The target was the bacterial addiction module toxin RelE.

Target sequence: MSPRLFKTKRFSMQVGKAWIDDDELREAFTEMLNGQGDNLGGGVWKKRLNANRHRSIVLAKGGHYWIYQFLYAKKDQSNISPRQLADLRKLAKTYGGLTEMEIQRLLDMKEFVEIPHE

Starting nanobody, numbered sequentially along the chain: QVQLQESGGGLVMTGGSLRLSCAVSGRTFLFGAVAWFRQAPGKEREFVSGMDLDDDSTYSADSVKDRFTISRDKTKNTVYLQMNSLKPEDTAVYYCAAGILSLDFFLEFLLTRLYWGQGTQVTVSS

Here is the predicted structure of the unmutated complex.
Amino acid sequence: MSPRLFKTKRFSMQVGKAWIDDDELREAFTEMLNGQGDNLGGGVWKKRLNANRHRSIVLAKGGHYWIYQFLYAKKDQSNISPRQLADLRKLAKTYGGLTEMEIQRLLDMKEFVEIPHE
Amino acid sequence: QVQLQESGGGLVMTGGSLRLSCAVSGRTFLFGAVAWFRQAPGKEREFVSGMDLDDDSTYSADSVKDRFTISRDKTKNTVYLQMNSLKPEDTAVYYCAAGILSLDFFLEFLLTRLYWGQGTQVTVSS
Repeated sequence: MSPRLFKTKRFSMQVGKAWIDDDELREAFTEMLNGQGDNLGGGVWKKRLNANRHRSIVLAKGGHYWIYQFLYAKKDQSNISPRQLADLRKLAKTYGGLTEMEIQRLLDMKEFVEIPHE
Repeated sequence: QVQLQESGGGLVMTGGSLRLSCAVSGRTFLFGAVAWFRQAPGKEREFVSGMDLDDDSTYSADSVKDRFTISRDKTKNTVYLQMNSLKPEDTAVYYCAAGILSLDFFLEFLLTRLYWGQGTQVTVSS
């Protein structure tokens, strides 16, 4: 199945405040699919942004769904914590079990926003 | 096509106990969390108690945390709310909900509620 890329409502707010647009997120995702990201296991992925090199993004992958979860700056934390990683792995597991109808509900509720890509 | 069905409500005297059940049907148990909410007449629906289904961590509103206990039976796909020392202010329709626990509110139970049950009435009389 083709991967689908989303951001959560909260992540959308974070990137809005940081003036990070969907083009930069799409670029980071494409680079991650090509092996240029950190696979932290359990469906959790991390990558530094290209145009915002002081910031990193974290995704949770469940099945063919990839969801931007978390944005952090190096000045605020040096890496994601073990507790954050454990919680992100739970989310990835949950996302891997979502049906297409449940994805559509999340979109309709605006809890997810889809980022088109190719 | 997940369905949540509450049961166990009814009329009970002040100081009494009830146990509510929330049966989950329709597909394999895949939710991040289940929670109980209640709505009294003329009031907004409010959080009562919830459970993270990955590690069984529980969370309860301050008004009920010493009296109500959430639990589950994994083999029956059922979540329970044990309500003890009931008071007239506990009178409400009780709903269960299932969905995704928000990462950003680990310390607070915040559920993205994908599914709701139909509710069960609890009435606590003097």

Nothing here comes from a binding experiment: every structure and outcome is a computed prediction.

## Variant 1: Leu107 and Thr112

Two CDR3 mutations were made in the starting nanobody, the first parent sequence: Leu107 to Val and Thr112 to Asp. Leu107 had no consistent target contact, while Thr112 rested against RelE's Glu111.

The variant was expected to be a much weaker binder and was dropped. Val107 also lacked a partner, but Asp112 put a negative charge beside that glutamate, making repulsion a likely cause.

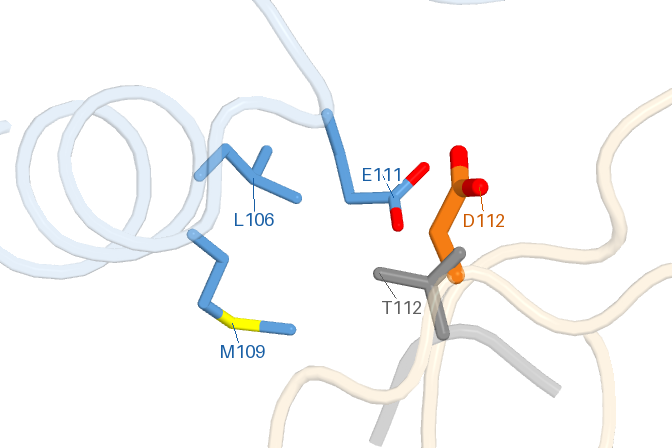
Thr112 to Asp, with the old side chain in gray, the new one in orange, and target Leu106, Met109 and Glu111 in blue. Each close-up shows one of several predicted models, with close polar atoms joined by dashes; the text counts only contacts that most of the models share.

## Variant 2: Asp54 and Phe105

Asp54 to Trp in CDR2 came with Phe105 to Val in CDR3. Asp54 had formed a salt bridge with target Lys93, and Phe105 had no regular partner.

Predicted binding was about the same, so the parent sequence stayed. Trp54 lay against target Lys90 and Lys93, while Val105 remained unengaged. Contact between the indole ring and the lysines' hydrocarbon stems may have offset the lost salt bridge.

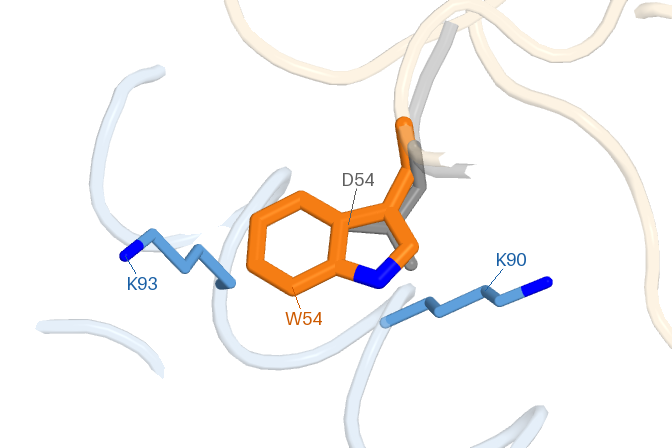
Asp54 to Trp, with target Lys90 and Lys93.

## Variant 3: Asp52 and Thr112

This variant combined Asp52 to Ser in CDR2 with Thr112 to Pro. Asp52 had been salt-bridged to target Lys90, and Thr112 had touched target Glu111.

A weaker binder was expected, and neither mutation was kept. Ser52 lost the salt bridge, while Pro112 retained the glutamate contact and added target Leu106. The extra packing may not have repaid the lost charge pair, or proline may have strained the loop.

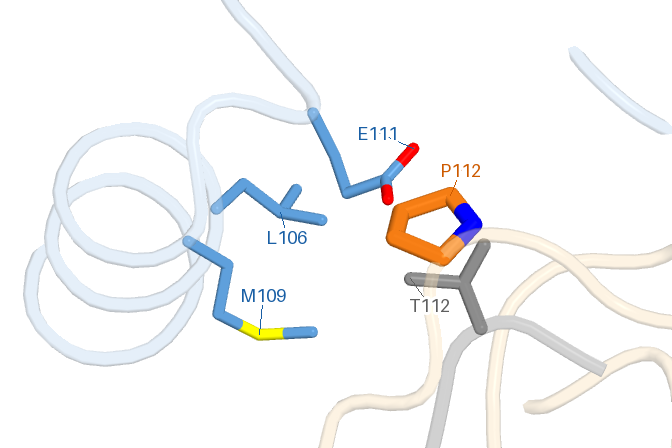
Thr112 to Pro, with target Leu106, Met109 and Glu111.

## Variant 4: Leu30 and Tyr115

Leu30 to Thr in CDR1 accompanied Tyr115 to Arg in CDR3. Leu30 had no lasting contact. Tyr115 had hydrogen-bonded to target Glu102 and lain against both Glu102 and Arg105 on a RelE helix.

The result was expected to be a much weaker binder and was discarded. It could not be placed reliably on RelE. Arginine plausibly fared badly because it replaced an aromatic ring with a positive charge near target Arg105.

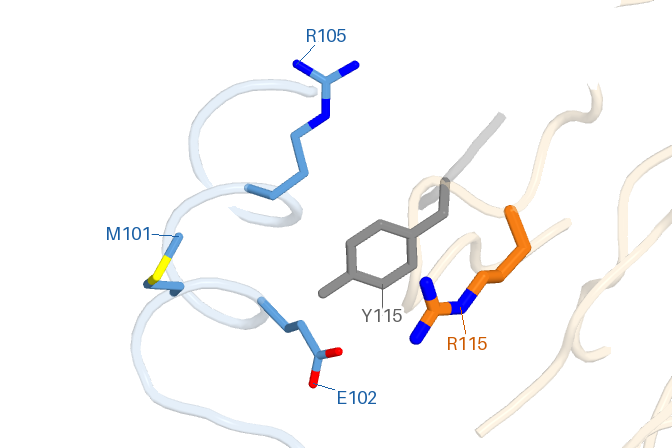
Tyr115 to Arg, with target Met101, Glu102 and Arg105.

## Variant 5: Arg113 and Leu114

Two CDR3 neighbors changed, Arg113 to Met and Leu114 to Phe. Arg113 had only grazed target Met109. Leu114 had contacted target Leu106 and made a backbone hydrogen bond to target Arg105.

This variant was expected to be a weaker binder and was not kept. Met113 still grazed the methionine, and Phe114 preserved both contacts and reached target Leu98. Binder Phe105 and Thr112 also gained contacts, but binder Ile100 lost target Tyr95, Leu98 and Leu106. The larger ring may have crowded Ile100 off this hydrophobic patch.

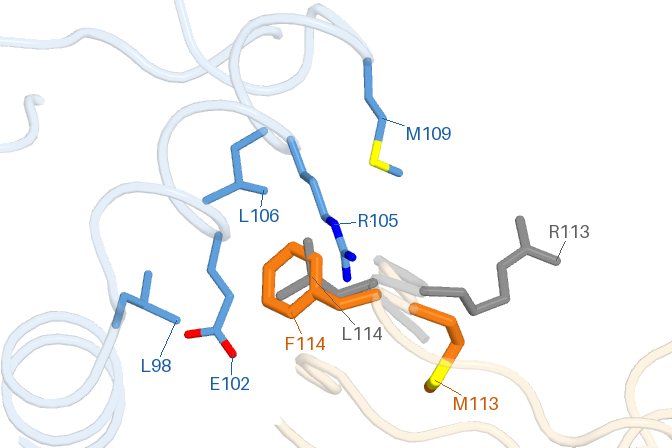
Leu114 to Phe and Arg113 to Met, with target Leu98, Arg105, Leu106 and Met109.

## Variant 6: Gly32 and Thr112

Gly32 to Asp in CDR1 was paired with Thr112 to Tyr. Gly32 had brushed target Thr94, and Thr112 had sat against target Glu111.

The pair was expected to give a much weaker binder, so the parent sequence stood. No dependable binding geometry emerged. Both mutations added bulk near the target, and either could have disrupted the fit.

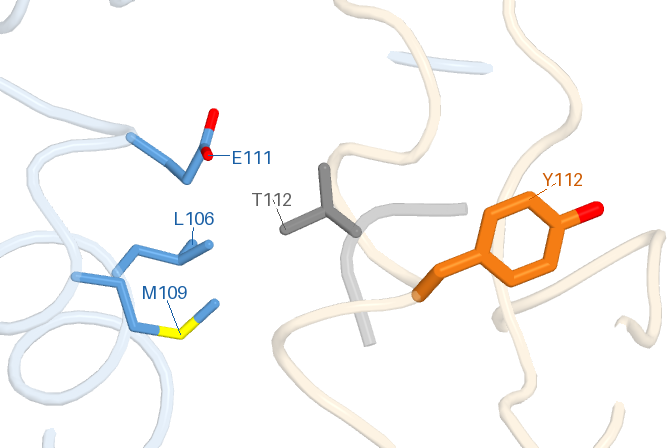
Thr112 to Tyr, with target Leu106, Met109 and Glu111.

## Variant 7: Ile100 and Leu114

Ile100 to Leu and Leu114 to Ile altered side-chain branching in CDR3. Ile100 had nestled against target Thr94, Tyr95, Leu98 and Leu106, while Leu114 had engaged target Arg105 and Leu106.

The variant was expected to be a weaker binder and was set aside. Leu100 no longer reached target Leu98, and Ile114 lost the backbone hydrogen bond to target Arg105. With size and hydrophobicity conserved, shape probably made the difference.

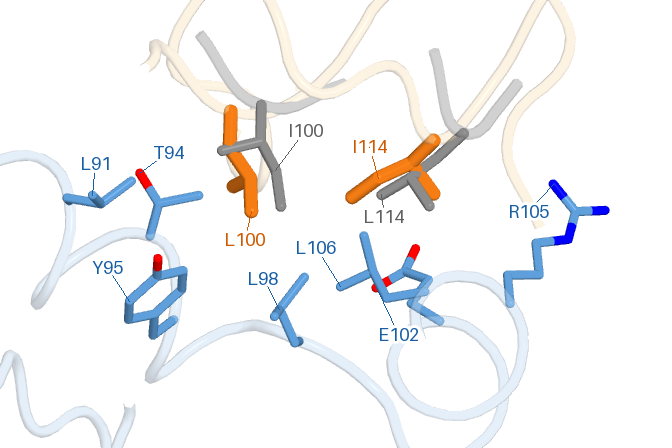
Ile100 to Leu and Leu114 to Ile, with target Thr94, Tyr95, Leu98, Arg105 and Leu106.

## Variant 8: Leu30 and Leu114

Here the mutations were Leu30 to Tyr and Leu114 to Met. Leu30 had lacked a partner, whereas Leu114 had touched target Leu106 and hydrogen-bonded to target Arg105.

An about equally strong binder was expected, leaving the parent sequence in place. Met114 kept both interactions and also lay along target Glu102 and Arg105. Tyr30 reached target Gly97, and binder Phe105 met target Phe70. Flexible, nonpolar methionine seemed able to stand in for leucine, although the added contacts brought no clear gain.

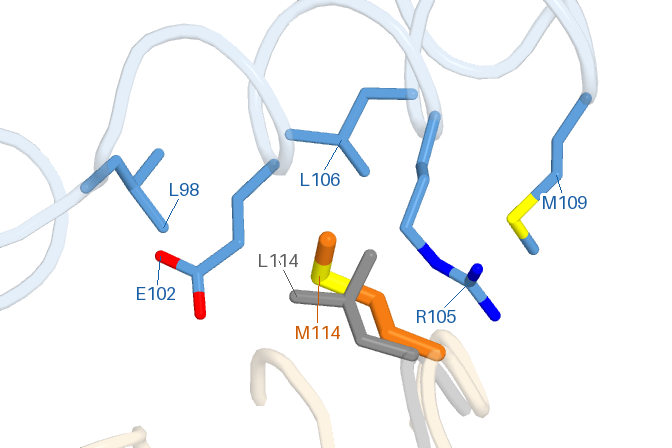
Leu114 to Met, with target Glu102, Arg105 and Leu106.

## Variant 9: Phe31 and Tyr115

Phe31 to Met in CDR1 came with Tyr115 to Leu. Phe31 had made marginal contact with target Glu102, the residue that Tyr115 hydrogen-bonded to while leaning on target Arg105.

This was expected to be a much weaker binder and was dropped. Its position on RelE was uncertain. Leucine offers neither a hydroxyl nor a flat ring, a plausible explanation, though losing Phe31 may also have unsettled CDR1.

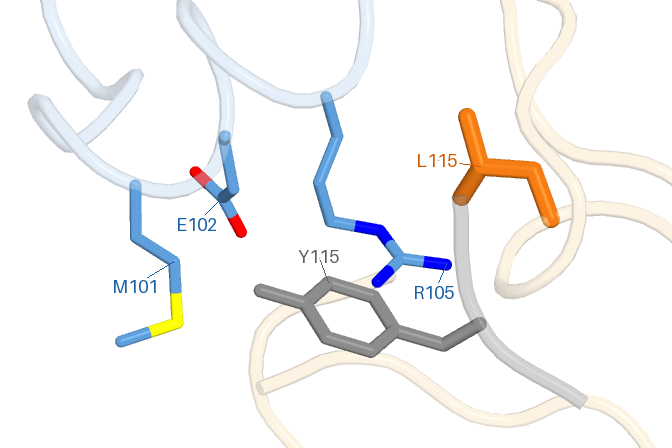
Tyr115 to Leu, with target Met101, Glu102 and Arg105.

## Variant 10: Gly32 and Leu114

The mutations were Gly32 to Ser and Leu114 to Ser. Gly32 had lightly touched target Thr94, and the Leu114 side chain had rested on target Leu106.

A much weaker binder was expected, and the variant was discarded. There was no trustworthy complex to inspect. Ser114 was probably too small and polar to cover the target leucine, and binder position 32 may have had little room for any side chain.

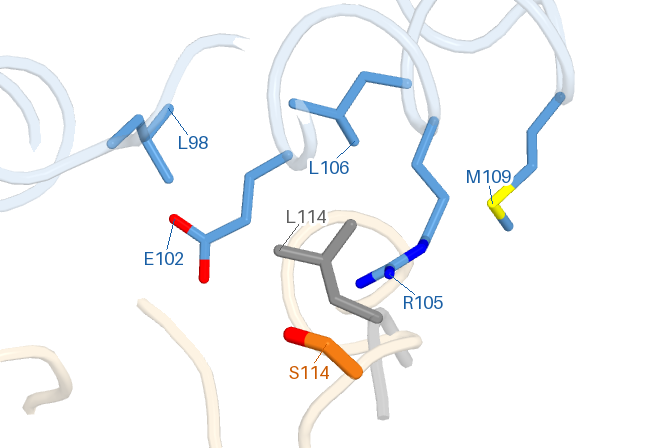
Leu114 to Ser, with target Leu98, Arg105 and Leu106.

## Variant 11: Phe105 and Arg113

Phe105 to Ser and Arg113 to Pro both fell in CDR3. Phe105 had no persistent contact, and Arg113 had only skimmed target Met109.

The variant was expected to be a stronger binder and became the parent sequence. The contacts did not explain why: Ser105 found no partner, and Pro113 skimmed the same methionine. Proline may have stiffened the loop, or serine may have suited an exposed position, but neither was tested alone.

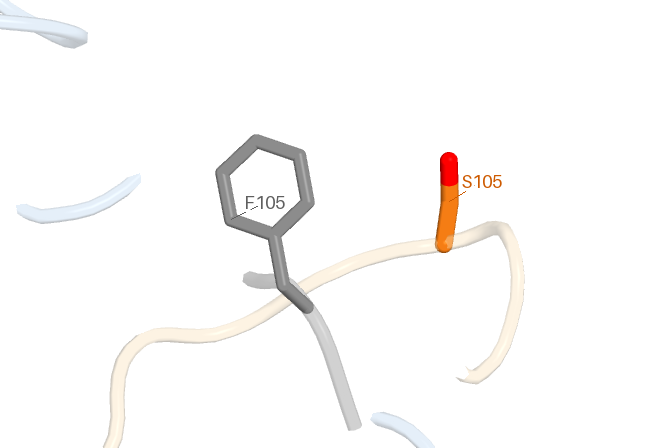
Phe105 to Ser, with the old binder laid onto the new pose and no target residue near enough to draw.

## Variant 12: Leu30 and Leu101

Leu30 to Ser in CDR1 was combined with Leu101 to Asp in CDR3. Leu30 had no regular contact, and Leu101 had just reached target Leu91.

Together they were expected to make a stronger binder, and both were carried into the parent sequence. Neither new residue gained a contact. Instead, binder Leu103 moved from RelE's helical Asp87, Leu88 and Leu91 to its Tyr95 and Phe112, while binder Asp104 came near the like-charged target Glu111. The loop may have settled so that better burial of Leu103 outweighed that repulsion, though neither mutation could be credited separately.

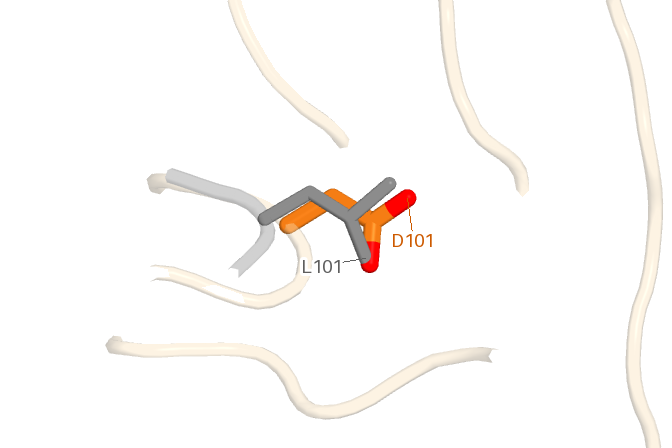
Leu101 to Asp, with no target residue near enough to draw.

## Variant 13: Ile100 and Phe106

Ile100 to Val accompanied Phe106 to Arg in CDR3. In the updated parent sequence, Ile100 touched target Thr94 and Leu106, and Phe106 sat among target Phe70, Gln84, Asp87 and Leu88.

The variant was expected to be a much weaker binder and was rejected. Val100 kept only the threonine contact, Arg106 found no stable partner, and binder Leu103 slipped back to target Asp87 and Leu88. Losing nonpolar packing at several points was the likely cause.

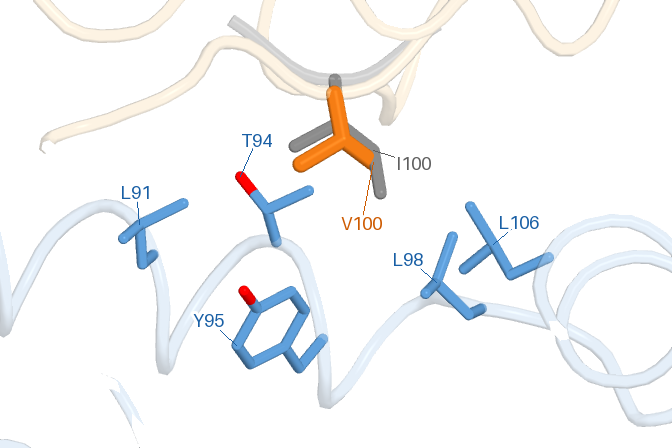
Ile100 to Val, with target Thr94, Tyr95, Leu98 and Leu106.

## Variant 14: Leu114 and Tyr115

Leu114 to Tyr and Tyr115 to Thr changed adjacent residues. Between them, the originals had covered target Glu102, Arg105 and Leu106, each supplying a hydrogen bond.

The expectation was a much weaker binder, so the parent sequence was retained. No reliable bound arrangement was found. Tyr114 may have been too bulky, and Thr115 too short to reach the glutamate.

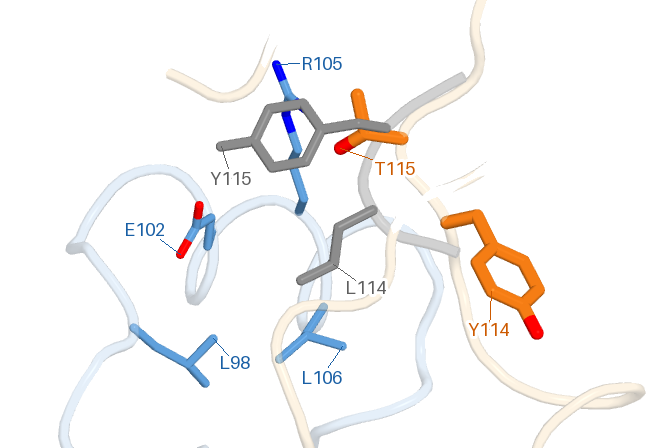
Leu114 to Tyr and Tyr115 to Thr, laid onto the parent's pose, with target Leu98, Glu102, Arg105 and Leu106.

## Variant 15: Asp104 and Tyr115

Asp104 to Ser in CDR3 came with Tyr115 to Asn. Asp104 had lain against target Arg10, making a backbone hydrogen bond to it, and close to target Glu111. Tyr115 had held target Glu102 and Arg105.

This combination was expected to be a much weaker binder and was dropped. Ser104 merely brushed target Asp87, as Asn115 did target Arg105. Binder Arg27 and Ile100 gained contacts, but binder Leu103 left its aromatic partners and Phe106 lost target Phe70. Any relief from charge repulsion was apparently outweighed by the lost hydrogen bonds and packing.

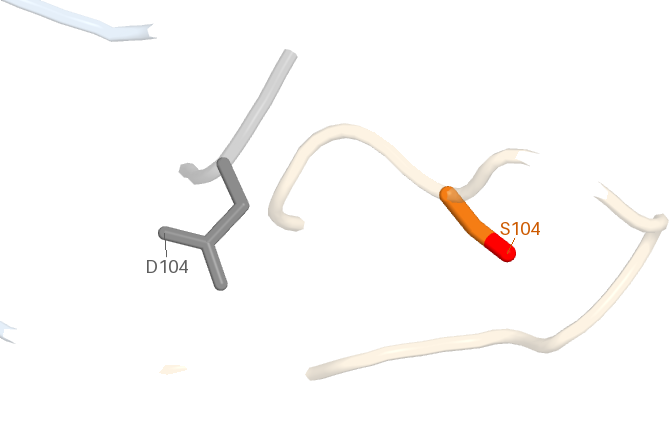
Asp104 to Ser, with the old binder laid onto the new pose and no target residue within drawing range.

## Variant 16: Asp52 and Leu103

Asp52 to Pro was paired with Leu103 to Thr. Asp52 had formed a salt bridge with target Lys90. Leu103 had fitted against target Thr8, Tyr95 and Phe112, with a backbone hydrogen bond to target Gln69.

A weaker binder was expected, and the parent sequence stayed. Pro52 had no partner, and Thr103 only grazed target Asp87. Binder Asp54 switched from target Lys93 to Lys90, and binder Asp104 regained a salt bridge with target Arg10. These adjustments probably could not replace the lost leucine packing and the Asp52 charge.

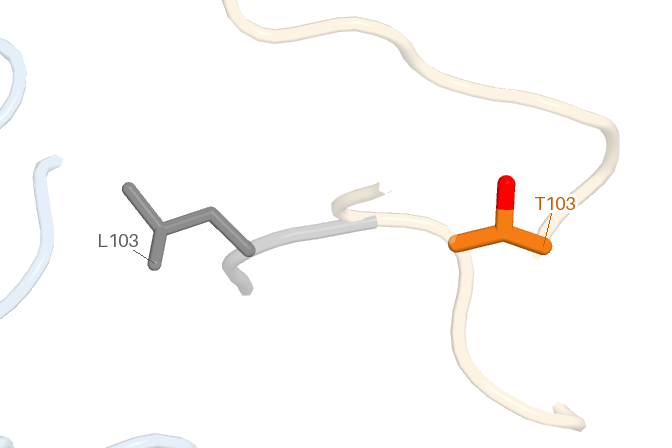
Leu103 to Thr, with the old binder laid onto the new pose and no target residue close enough to show.

## Variant 17: Arg27 and Phe106

Arg27 to Gln in CDR1 accompanied Phe106 to Asn. Arg27 had salt-bridged target Glu102, touched target Thr99 and hydrogen-bonded to the backbone of target Gly97. Phe106 had occupied the patch around target Phe70 and Leu88.

The variant was expected to be a weaker binder and was not kept. Neither amide held a contact, and binder Leu103 left target Tyr95 and Phe112, although binder Ile100 gained some packing. Glutamine presumably lacked the charge and reach of arginine, and asparagine the nonpolar surface of phenylalanine.

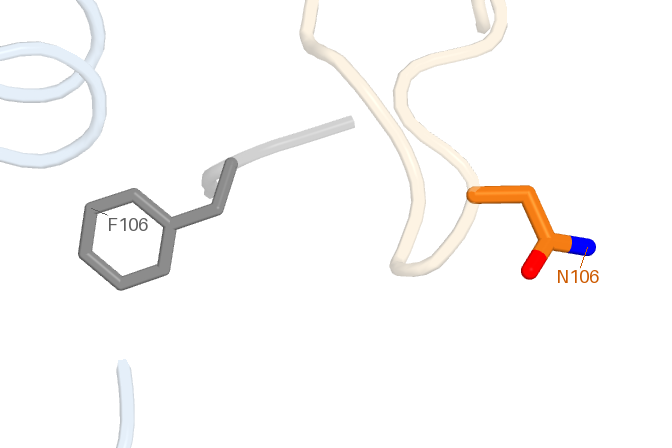
Phe106 to Asn, with the old binder laid onto the new pose and no target residue near enough to draw.

## Variant 18: Gly32 and Ile100

Gly32 to His and Ile100 to Tyr introduced rings near target Thr94. Gly32 had scarcely touched that residue, while Ile100 had rested on it and on target Leu106.

The result was expected to be a much weaker binder and was discarded. Its placement on RelE could not be settled. Either ring may have been too large for this closely fitting region.

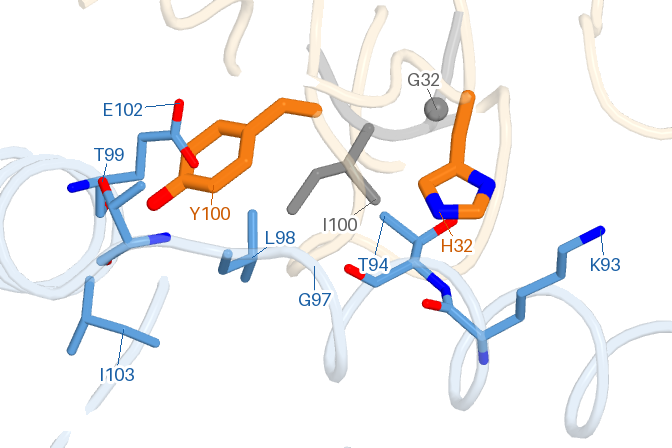
Ile100 to Tyr and Gly32 to His, laid onto the parent's pose, with target Lys93, Thr94, Gly97 and Leu98.

## The resulting design

The best design was variant 12, which carried Leu30 to Ser, Leu101 to Asp, Phe105 to Ser and Arg113 to Pro. It was expected to be a much stronger binder than the starting nanobody, and its interface was predicted with confidence.

Final sequence: QVQLQESGGGLVMTGGSLRLSCAVSGRTFSFGAVAWFRQAPGKEREFVSGMDLDDDSTYSADSVKDRFTISRDKTKNTVYLQMNSLKPEDTAVYYCAAGIDSLDSFLEFLLTPLYWGQGTQVTVSS

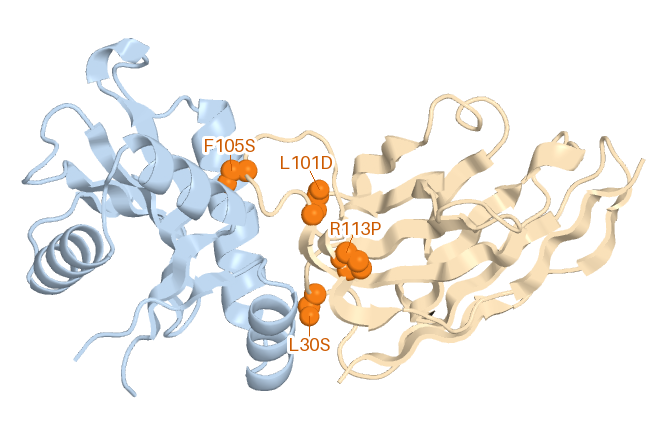
The final complex, with RelE in pale blue, the nanobody in pale orange and the side chains that differ from the start as orange spheres.

## What the predictions favored

The predictions favored a CDR3 with well-fitted hydrophobic side chains: Ile100 against target Thr94 and Leu106, Leu103 against target Tyr95 and Phe112, and Phe106 against target Phe70 and Leu88. Binder position 114 suited leucine, or apparently methionine, beside target Leu106. Tyr115 supplied a ring and a hydroxyl at target Glu102 and Arg105, and every variant replacing it was expected to be a much weaker binder.

Complementary charges surrounded this core. Binder Arg27 paired with target Glu102, and binder Asp52, Asp54 and Asp55 with target Lys90 and Lys93, although tryptophan seemed tolerable at position 54. Binder Asp104 held target Arg10. The predicted gains came from positions with little or no target contact, where hydrophobic residues became polar and a proline entered CDR3.

Because mutations always came in pairs, the preferences at single positions remained inferences. With that caution, the predictions argued against adding a side chain at binder position 32, putting an acid at 112, reshaping Ile100, using aromatic or small polar residues at 114, replacing Tyr115, and making positions 103 or 106 polar.